# Shaping a minibinder for a peroxiredoxin

Our target is a peroxiredoxin from Rhodospirillales, or possibly one domain of it: MPSEPLGVLLLSGAHDRAHYAFVAAAGAAALGRPVVLFATNAGCHALCRDWSGLSGAGRDTVIQQRGVAGLETLRDACVEMDVRMIACEAGLHAEAIDPAGLLPGVEVAGIATFLTAVGAGQVITI

Our starting design is a minibinder of 93 residues: SRQLERLARLLLAFLRRHGELARILMRAAEAGGDMVRKSELMMAAARRYERRHGPTGAMRRVRKDVRGFFVLAVYDDPAAFDRFLRELREIAQ

The two are predicted to dock like this:
């Protein structure tokens, strides 16, 4: 049977929540599910090449010292497994984020594009 | 899980046909300490191998499968990661 899509809606700009959004997305992709990750408002910082705008960004180094994969590893895994990444246009404006600073391949779109891509699949909000 | 077993079988079958890559991945794994570090080094080695030999559809699928296997093994089934490395070591000799 075809796998149901997973939509991950990232609202939070906290490092711990953004990190787990990528864990969930990478895990679902590894299980063979199509995944769409949509970041809006403060969550948009997670899709920037420079993600230092996330609150608590320094946590990344701490967890790596404890043997947990950091944000770069998880984002790379998501890209390599074709997780579709969308930065909310209104969210980017709200955060004054220049779209040129986004990871390569990140789409700029709105909530309708996300909802269409997920269809009848599951959505989790972080 | 069934997806984890499937990925392991596909990866090992491919690596048996590609001994140089198998040796490169095994050396990368030996340089890492914990499983996360091992997987990072192995992925970096796989990306370098792909750049050297040019991207192909088959190699891209292998890289995706390797990444998927590592995510599932590291987070859900560390014993599967250990078994994979034992098989890889046999291939790499």

The site is mostly helical. One stretch of the target offers a nonpolar surface made of Val23, Ala26, Gly27, Ala30 and Leu31. Another carries Thr73, Ala77 and Met81 among the acidic Asp76 and Glu80, with Ala69 and Asp82 in the flanking loops. The binder meets this site with helices 3 and 4, plus Gln3 from helix 1.

Nothing here is measured: every structure and every effect on binding is computed. At each step, we compare a variant with the best design so far, which we call the reference.

## 1. R67A

R67A, placed in the starting design, shifts predicted binding strongly for the better. The binder's Arg67, on helix 4, lies against the target's Ala77, Glu80 and Met81 and forms a salt bridge with Glu80. Alanine gives up that bridge but still touches all three, and the binder's Phe70 now reaches the target's Thr73. A plausible reading is that a small side chain lets the helices settle together. This variant becomes the reference.

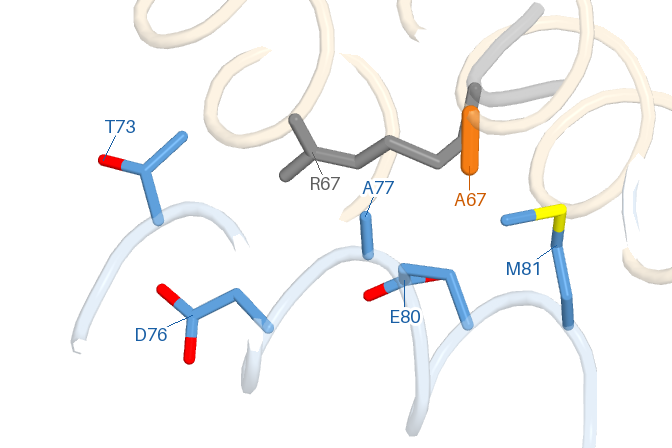
R67A beside target Thr73, Asp76, Ala77, Glu80 and Met81, with the old side chain gray, the new one orange and the target's residues blue. The close-ups each come from a single predicted structure, whose polar contacts are dashed; the description keeps to bonds found in a majority of the models.

## 2. V36R and L72S

With V36R and L72S, the binder is expected to hold the target far less avidly. In the reference, its Val36 rests on the target's Ala69, and its Leu72 on the target's Ala30 and Leu31. The variant cannot be placed reliably, so we have no new contacts to inspect. Turning two nonpolar contacts polar is a likely cause, though we cannot divide the blame. We keep neither mutation.

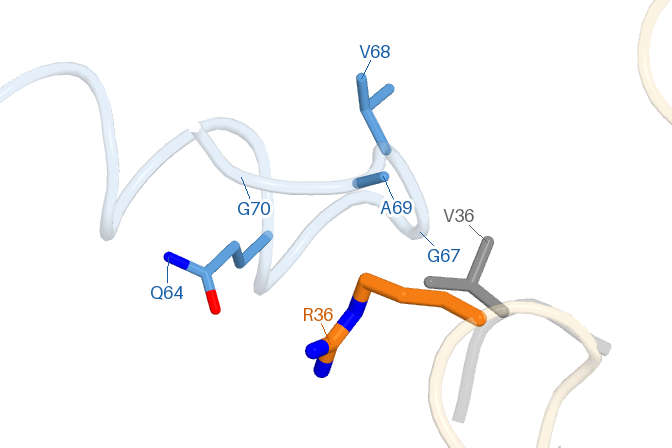
V36R, with the variant laid onto the earlier design's pose, near target Gly67, Val68 and Ala69.

## 3. Q3R

The Q3R variant is predicted to bind about as well as the reference. The binder's Gln3 donates a hydrogen bond to the backbone of the target's Ala30 and leans on the neighboring Leu31. Arginine does both as well, presumably because it too is a long side chain ending in a donor. Its charge brings no evident benefit, and Gln3 stays.

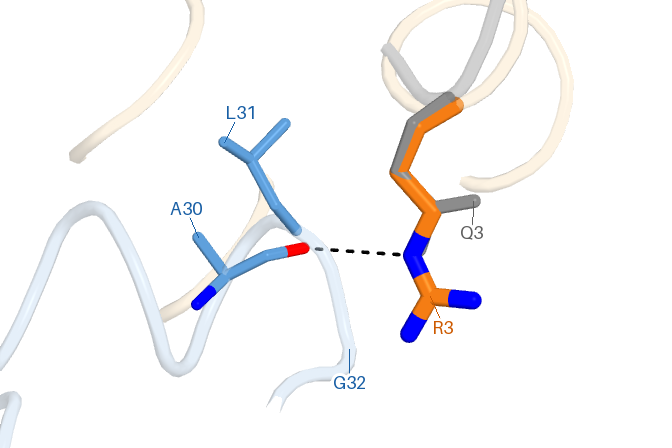
Q3R beside target Ala30, Leu31 and Gly32.

## 4. Q3R and L72Y

For Q3R with L72Y, predicted binding deteriorates sharply relative to the reference. The binder's Tyr72 contacts the target's Ala30 and Leu31, as leucine does, while the hydrogen bond from binder position 3 moves from the backbone of Ala30 to that of Leu31. Since Q3R alone is neutral, the evidence points to tyrosine, whose rigid ring and polar tip may fit this aliphatic patch poorly. The reference stands.

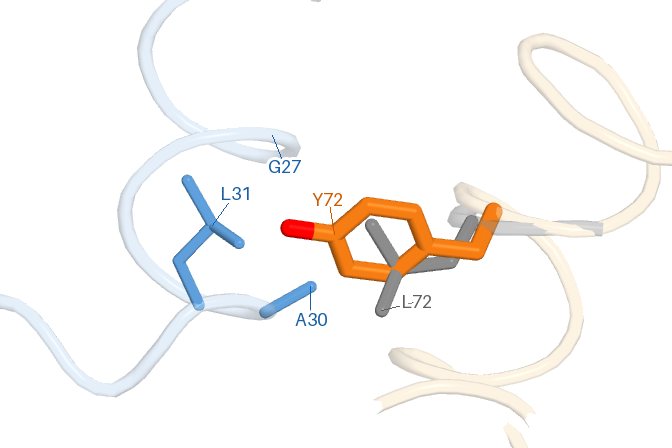
L72Y beside target Gly27, Ala30 and Leu31.

## 5. A67F and G68Y

According to the model, A67F with G68Y greatly decreases binding. The binder's Ala67 sits against the target's Ala77, Glu80 and Met81, and its Gly68 just grazes the target's Ala30 and Met81. With both rings added, no trustworthy arrangement of the complex emerges. Probably this face of helix 4 lies too close to the target for so much bulk. Both mutations are dropped.

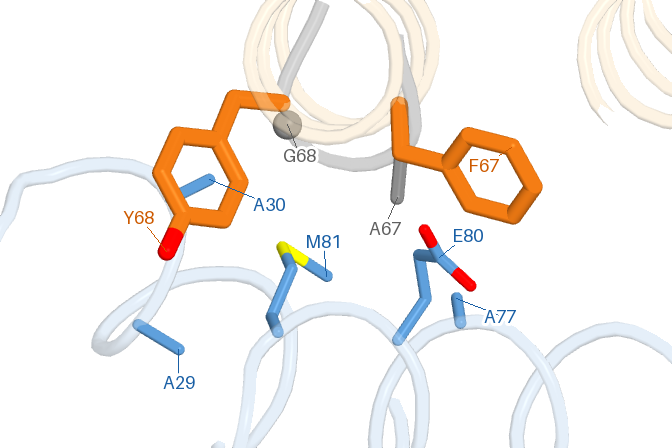
A67F and G68Y with target Ala29, Ala30, Ala77, Glu80 and Met81.

## 6. K64M

K64M, placed in the reference, shifts modelled binding unfavorably. Lysine and methionine at this helix 4 position both lie against the target's Met81, so these contacts do not explain the loss. Charge may matter: in the starting design, the binder's Lys64 also pairs with the target's Asp82, which a neutral side chain cannot do. We retain lysine.

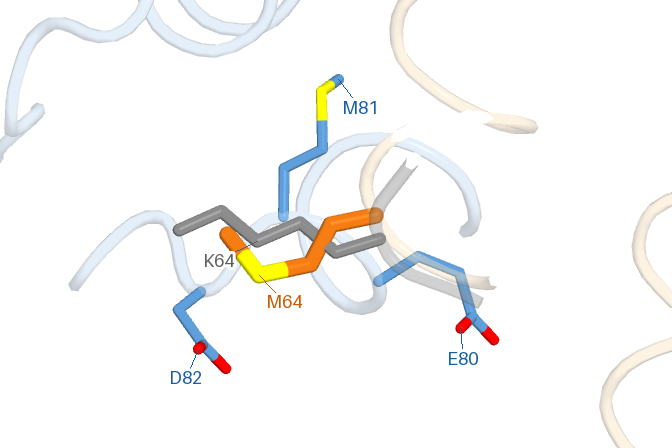
K64M beside target Glu80, Met81 and Asp82.

## 7. G57E and V74M

With G57E and V74M, the binder is predicted to bind more avidly. Neither original residue, both on helix 4, has a lasting contact with the target. The binder's Glu57 still has none, and its Met74 only brushes the target's Ala69. Replacing glycine may steady the helix, and methionine's reach may add a little packing, but we cannot separate the two. Both enter the reference.

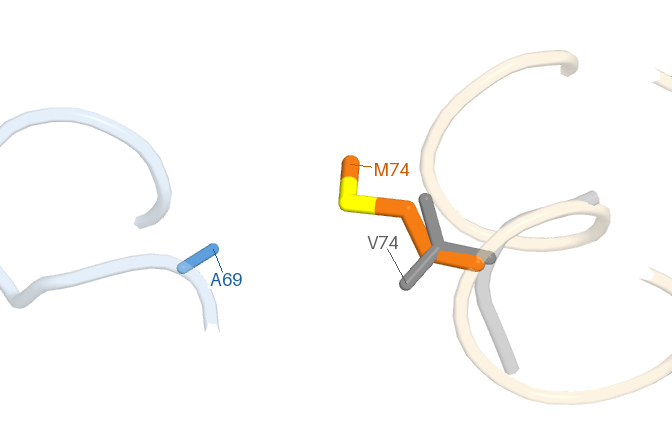
V74M near target Ala69.

## 8. R47I and Y75L

The variant with R47I and Y75L is expected to bind much as the reference does. On helix 3, the binder's Ile47 still touches the target's Glu80 but lacks arginine's salt bridge. Its Leu75 takes over tyrosine's contact with the target's Val23, and its Val71 picks up the target's Ala30. Both mutations may be harmless, or a loss may cancel a gain. Neither is carried forward.

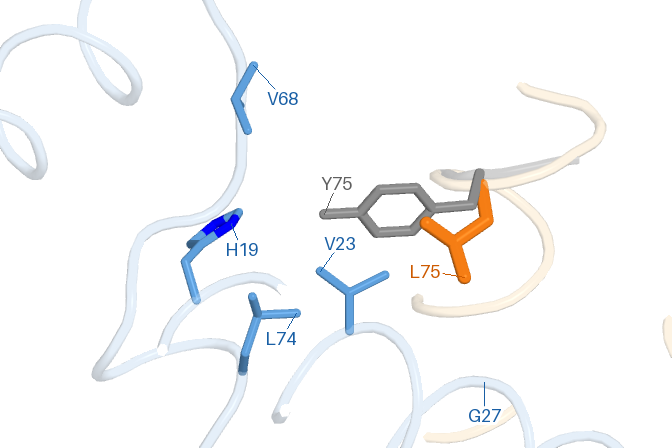
Y75L among target His19, Val23, Gly27, Val68 and Leu74.

## 9. V62F and V66L

For V62F with V66L, computed binding improves on the reference. Neither helix 4 position holds a contact with the target, before or after. Elsewhere, the binder's Met43 comes to rest on the target's Glu80, its Arg63 stops packing against that glutamate, and its Ala67 loses touch with the target's Ala77. The larger hydrophobic side chains may adjust how the binder's own helices fit together, though the contacts do not establish this. We keep both.

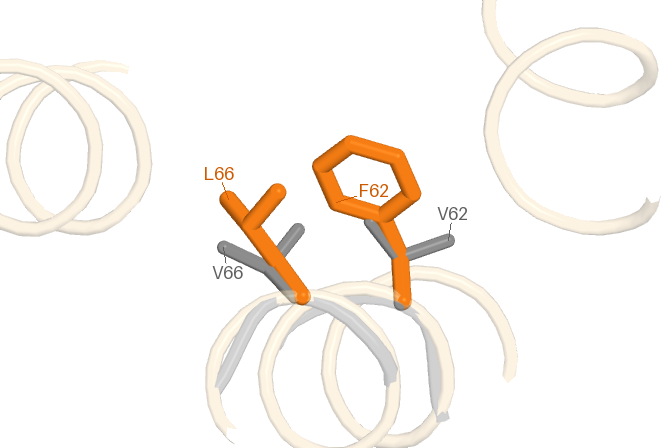
V62F and V66L, with no target residue close enough to be drawn.

## 10. M43H and R63Y

In the model, M43H with R63Y decreases binding. Both positions face the target's Glu80. The binder's Met43 lies against it, whereas histidine offers a hydrogen bond; the binder's Arg63 forms a salt bridge to it, whereas tyrosine hardly reaches it. Packing between the binder's Glu40 and the target's Thr73 also disappears. The new hydrogen bond apparently cannot repay these losses, and the reference is unchanged.

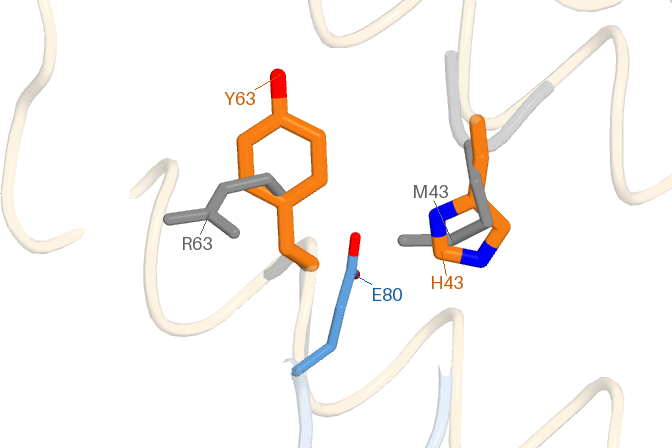
M43H and R63Y around target Glu80.

## 11. E40W and R47K

E40W and R47K, introduced together, move predicted binding unfavorably. The binder's Glu40 both touches and hydrogen-bonds to the target's Thr73; tryptophan keeps the touch but bonds to the target's Asp76 instead. The binder's Lys47 makes only glancing contact with the target's Glu80, so that salt bridge goes, along with the packing from binder Met43.

New contacts from the binder's Arg60, Ala67 and Val71 do not seem to compensate. Lysine may lack arginine's reach, but tryptophan could equally be responsible. We take neither.

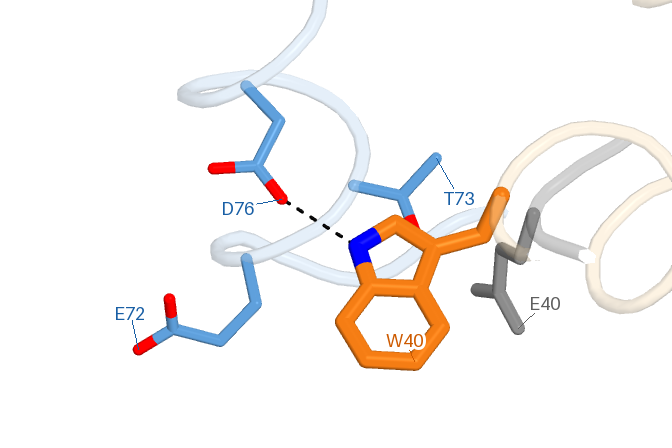
E40W beside target Glu72, Thr73 and Asp76.

## 12. R47H and L72W

With R47H and L72W, the binder is expected to bind far less avidly. Its His47 trades the salt bridge to the target's Glu80 for a hydrogen bond and packing, while its Trp72 meets the same target residues as leucine, Ala30 and Leu31. Losing that bridge is tolerated in step 8, and an aromatic residue at 72 fares badly in step 4, so suspicion falls on tryptophan, without proof. Both mutations are set aside.

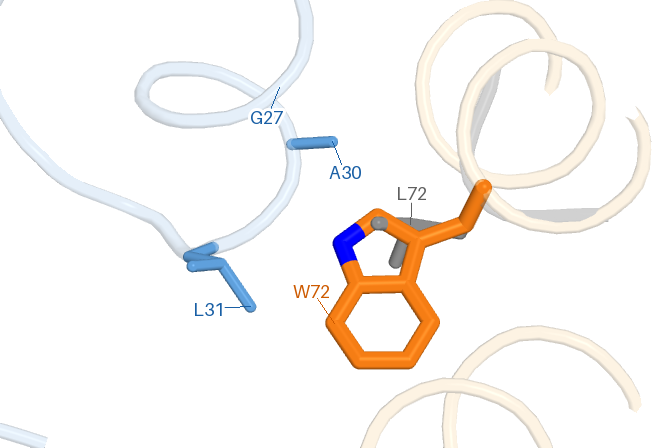
L72W beside target Gly27, Ala30 and Leu31.

## 13. Q3R and G68A

The variant with Q3R and G68A is predicted to bind about as well as the reference. The binder's Arg3 preserves glutamine's contacts and adds packing on the target's Ala30. Its Ala68 also rests on Ala30, which glycine only skims. There seems to be room for a methyl group here, but the added contacts yield no clear advantage. The reference stays.

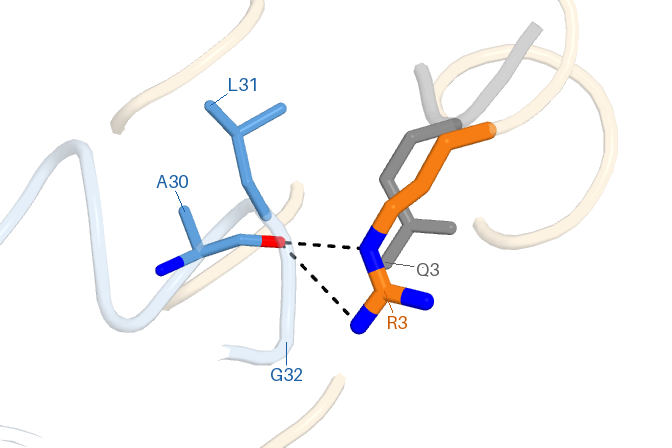
Q3R near target Ala30, Leu31 and Gly32.

## 14. V36A and R47Q

For V36A with R47Q, modelled binding deteriorates. The binder's Ala36 still meets the target's Ala69, with a smaller side chain, and its Gln47 replaces the salt bridge to the target's Glu80 with a hydrogen bond. The binder's Arg63, Ala67 and Met74 gain packing, while its Glu40 loses packing on the target's Thr73. Less nonpolar surface, the missing charge, or both could explain the decline. We keep neither mutation.

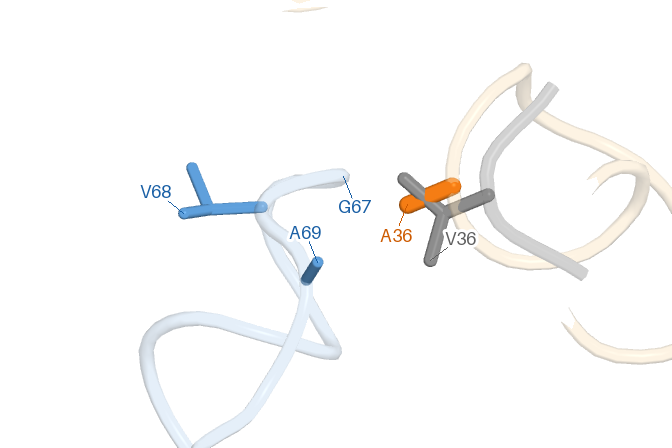
V36A beside target Gly67, Val68 and Ala69.

## 15. E40L and A67V

According to the model, E40L with A67V decreases binding by a wide margin. The binder's Leu40 stays against the target's Thr73 but cannot make glutamate's hydrogen bond. Its Val67 touches the target's Ala77, Glu80 and Met81, where alanine now touches only Glu80. Those extra contacts may reflect crowding by a branched side chain, consistent with step 1, although the lost hydrogen bond could contribute too. The reference holds.

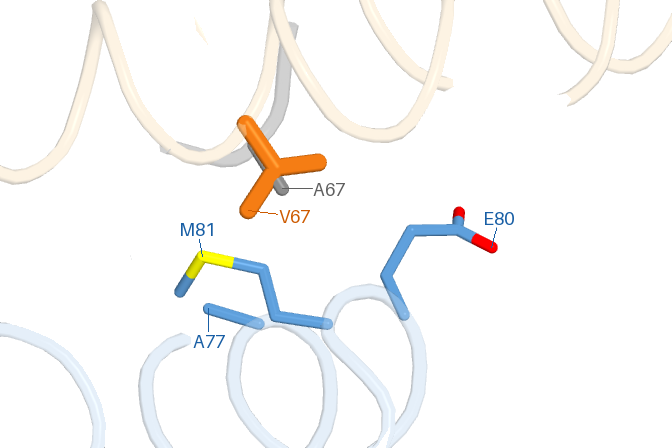
A67V against target Ala77, Glu80 and Met81.

## 16. Q3L and M43E

Q3L and M43E, placed in the reference, shift predicted binding strongly for the worse. The binder's Leu3 still leans on the target's Leu31 but loses the hydrogen bond to the Ala30 backbone. Its Glu43 abandons methionine's contact with the target's Glu80, plausibly because like charges repel. The binder's Arg60 gains a hydrogen bond to that glutamate's backbone, apparently too little to compensate. Either mutation could be costly, and neither is kept.

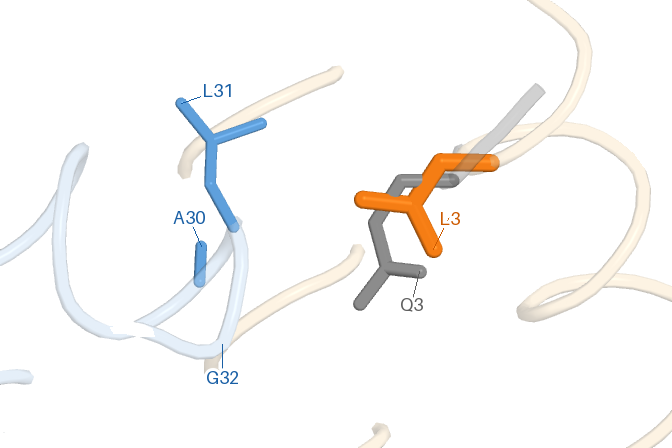
Q3L beside target Ala30, Leu31 and Gly32.

## What this target wants from a binder

The best design is the reference from step 9, carrying G57E, V62F, V66L, R67A and V74M. It is predicted to bind far better than the start, with a confidently modelled interface.

Here is its sequence: SRQLERLARLLLAFLRRHGELARILMRAAEAGGDMVRKSELMMAAARRYERRHGPTEAMRRFRKDLAGFFVLAMYDDPAAFDRFLRELREIAQ

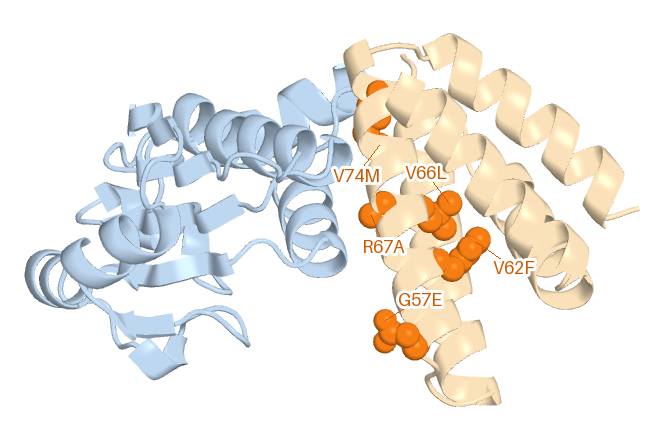
The final complex, with the target pale blue, the binder pale orange and the side chains that differ from the start as orange spheres.

The predictions most clearly favor a small residue at binder position 67, facing the target helix that bears Glu80. Glycine or alanine suits position 68. On the target's nonpolar stretch, they favor the binder's Leu72 against Ala30 and Leu31, accompanied by its Val71 on Ala26 and its Tyr75, or perhaps leucine, on Val23. At binder position 3, glutamine or arginine can donate a hydrogen bond to the target's backbone.

Around the target's acidic Glu80 and Asp82, the favored design places positive charge, from its Arg47, Arg60, Arg63 and Lys64, with Met43 adding packing. Its Val36 and Glu40 hold the target's Ala69 and Thr73. Positions with little or no target contact count too: Glu57 with Met74, and Phe62 with Leu66, each help as a pair.

Much of this evidence comes from paired mutations, so individual rules remain tentative. Still, the predictions advise against bulk at binder positions 67 and 68, aromatic or small polar residues at 72, removing the charge at 64, adding an acid opposite the target's Glu80, and giving up the hydrogen bonds from binder positions 3 and 40.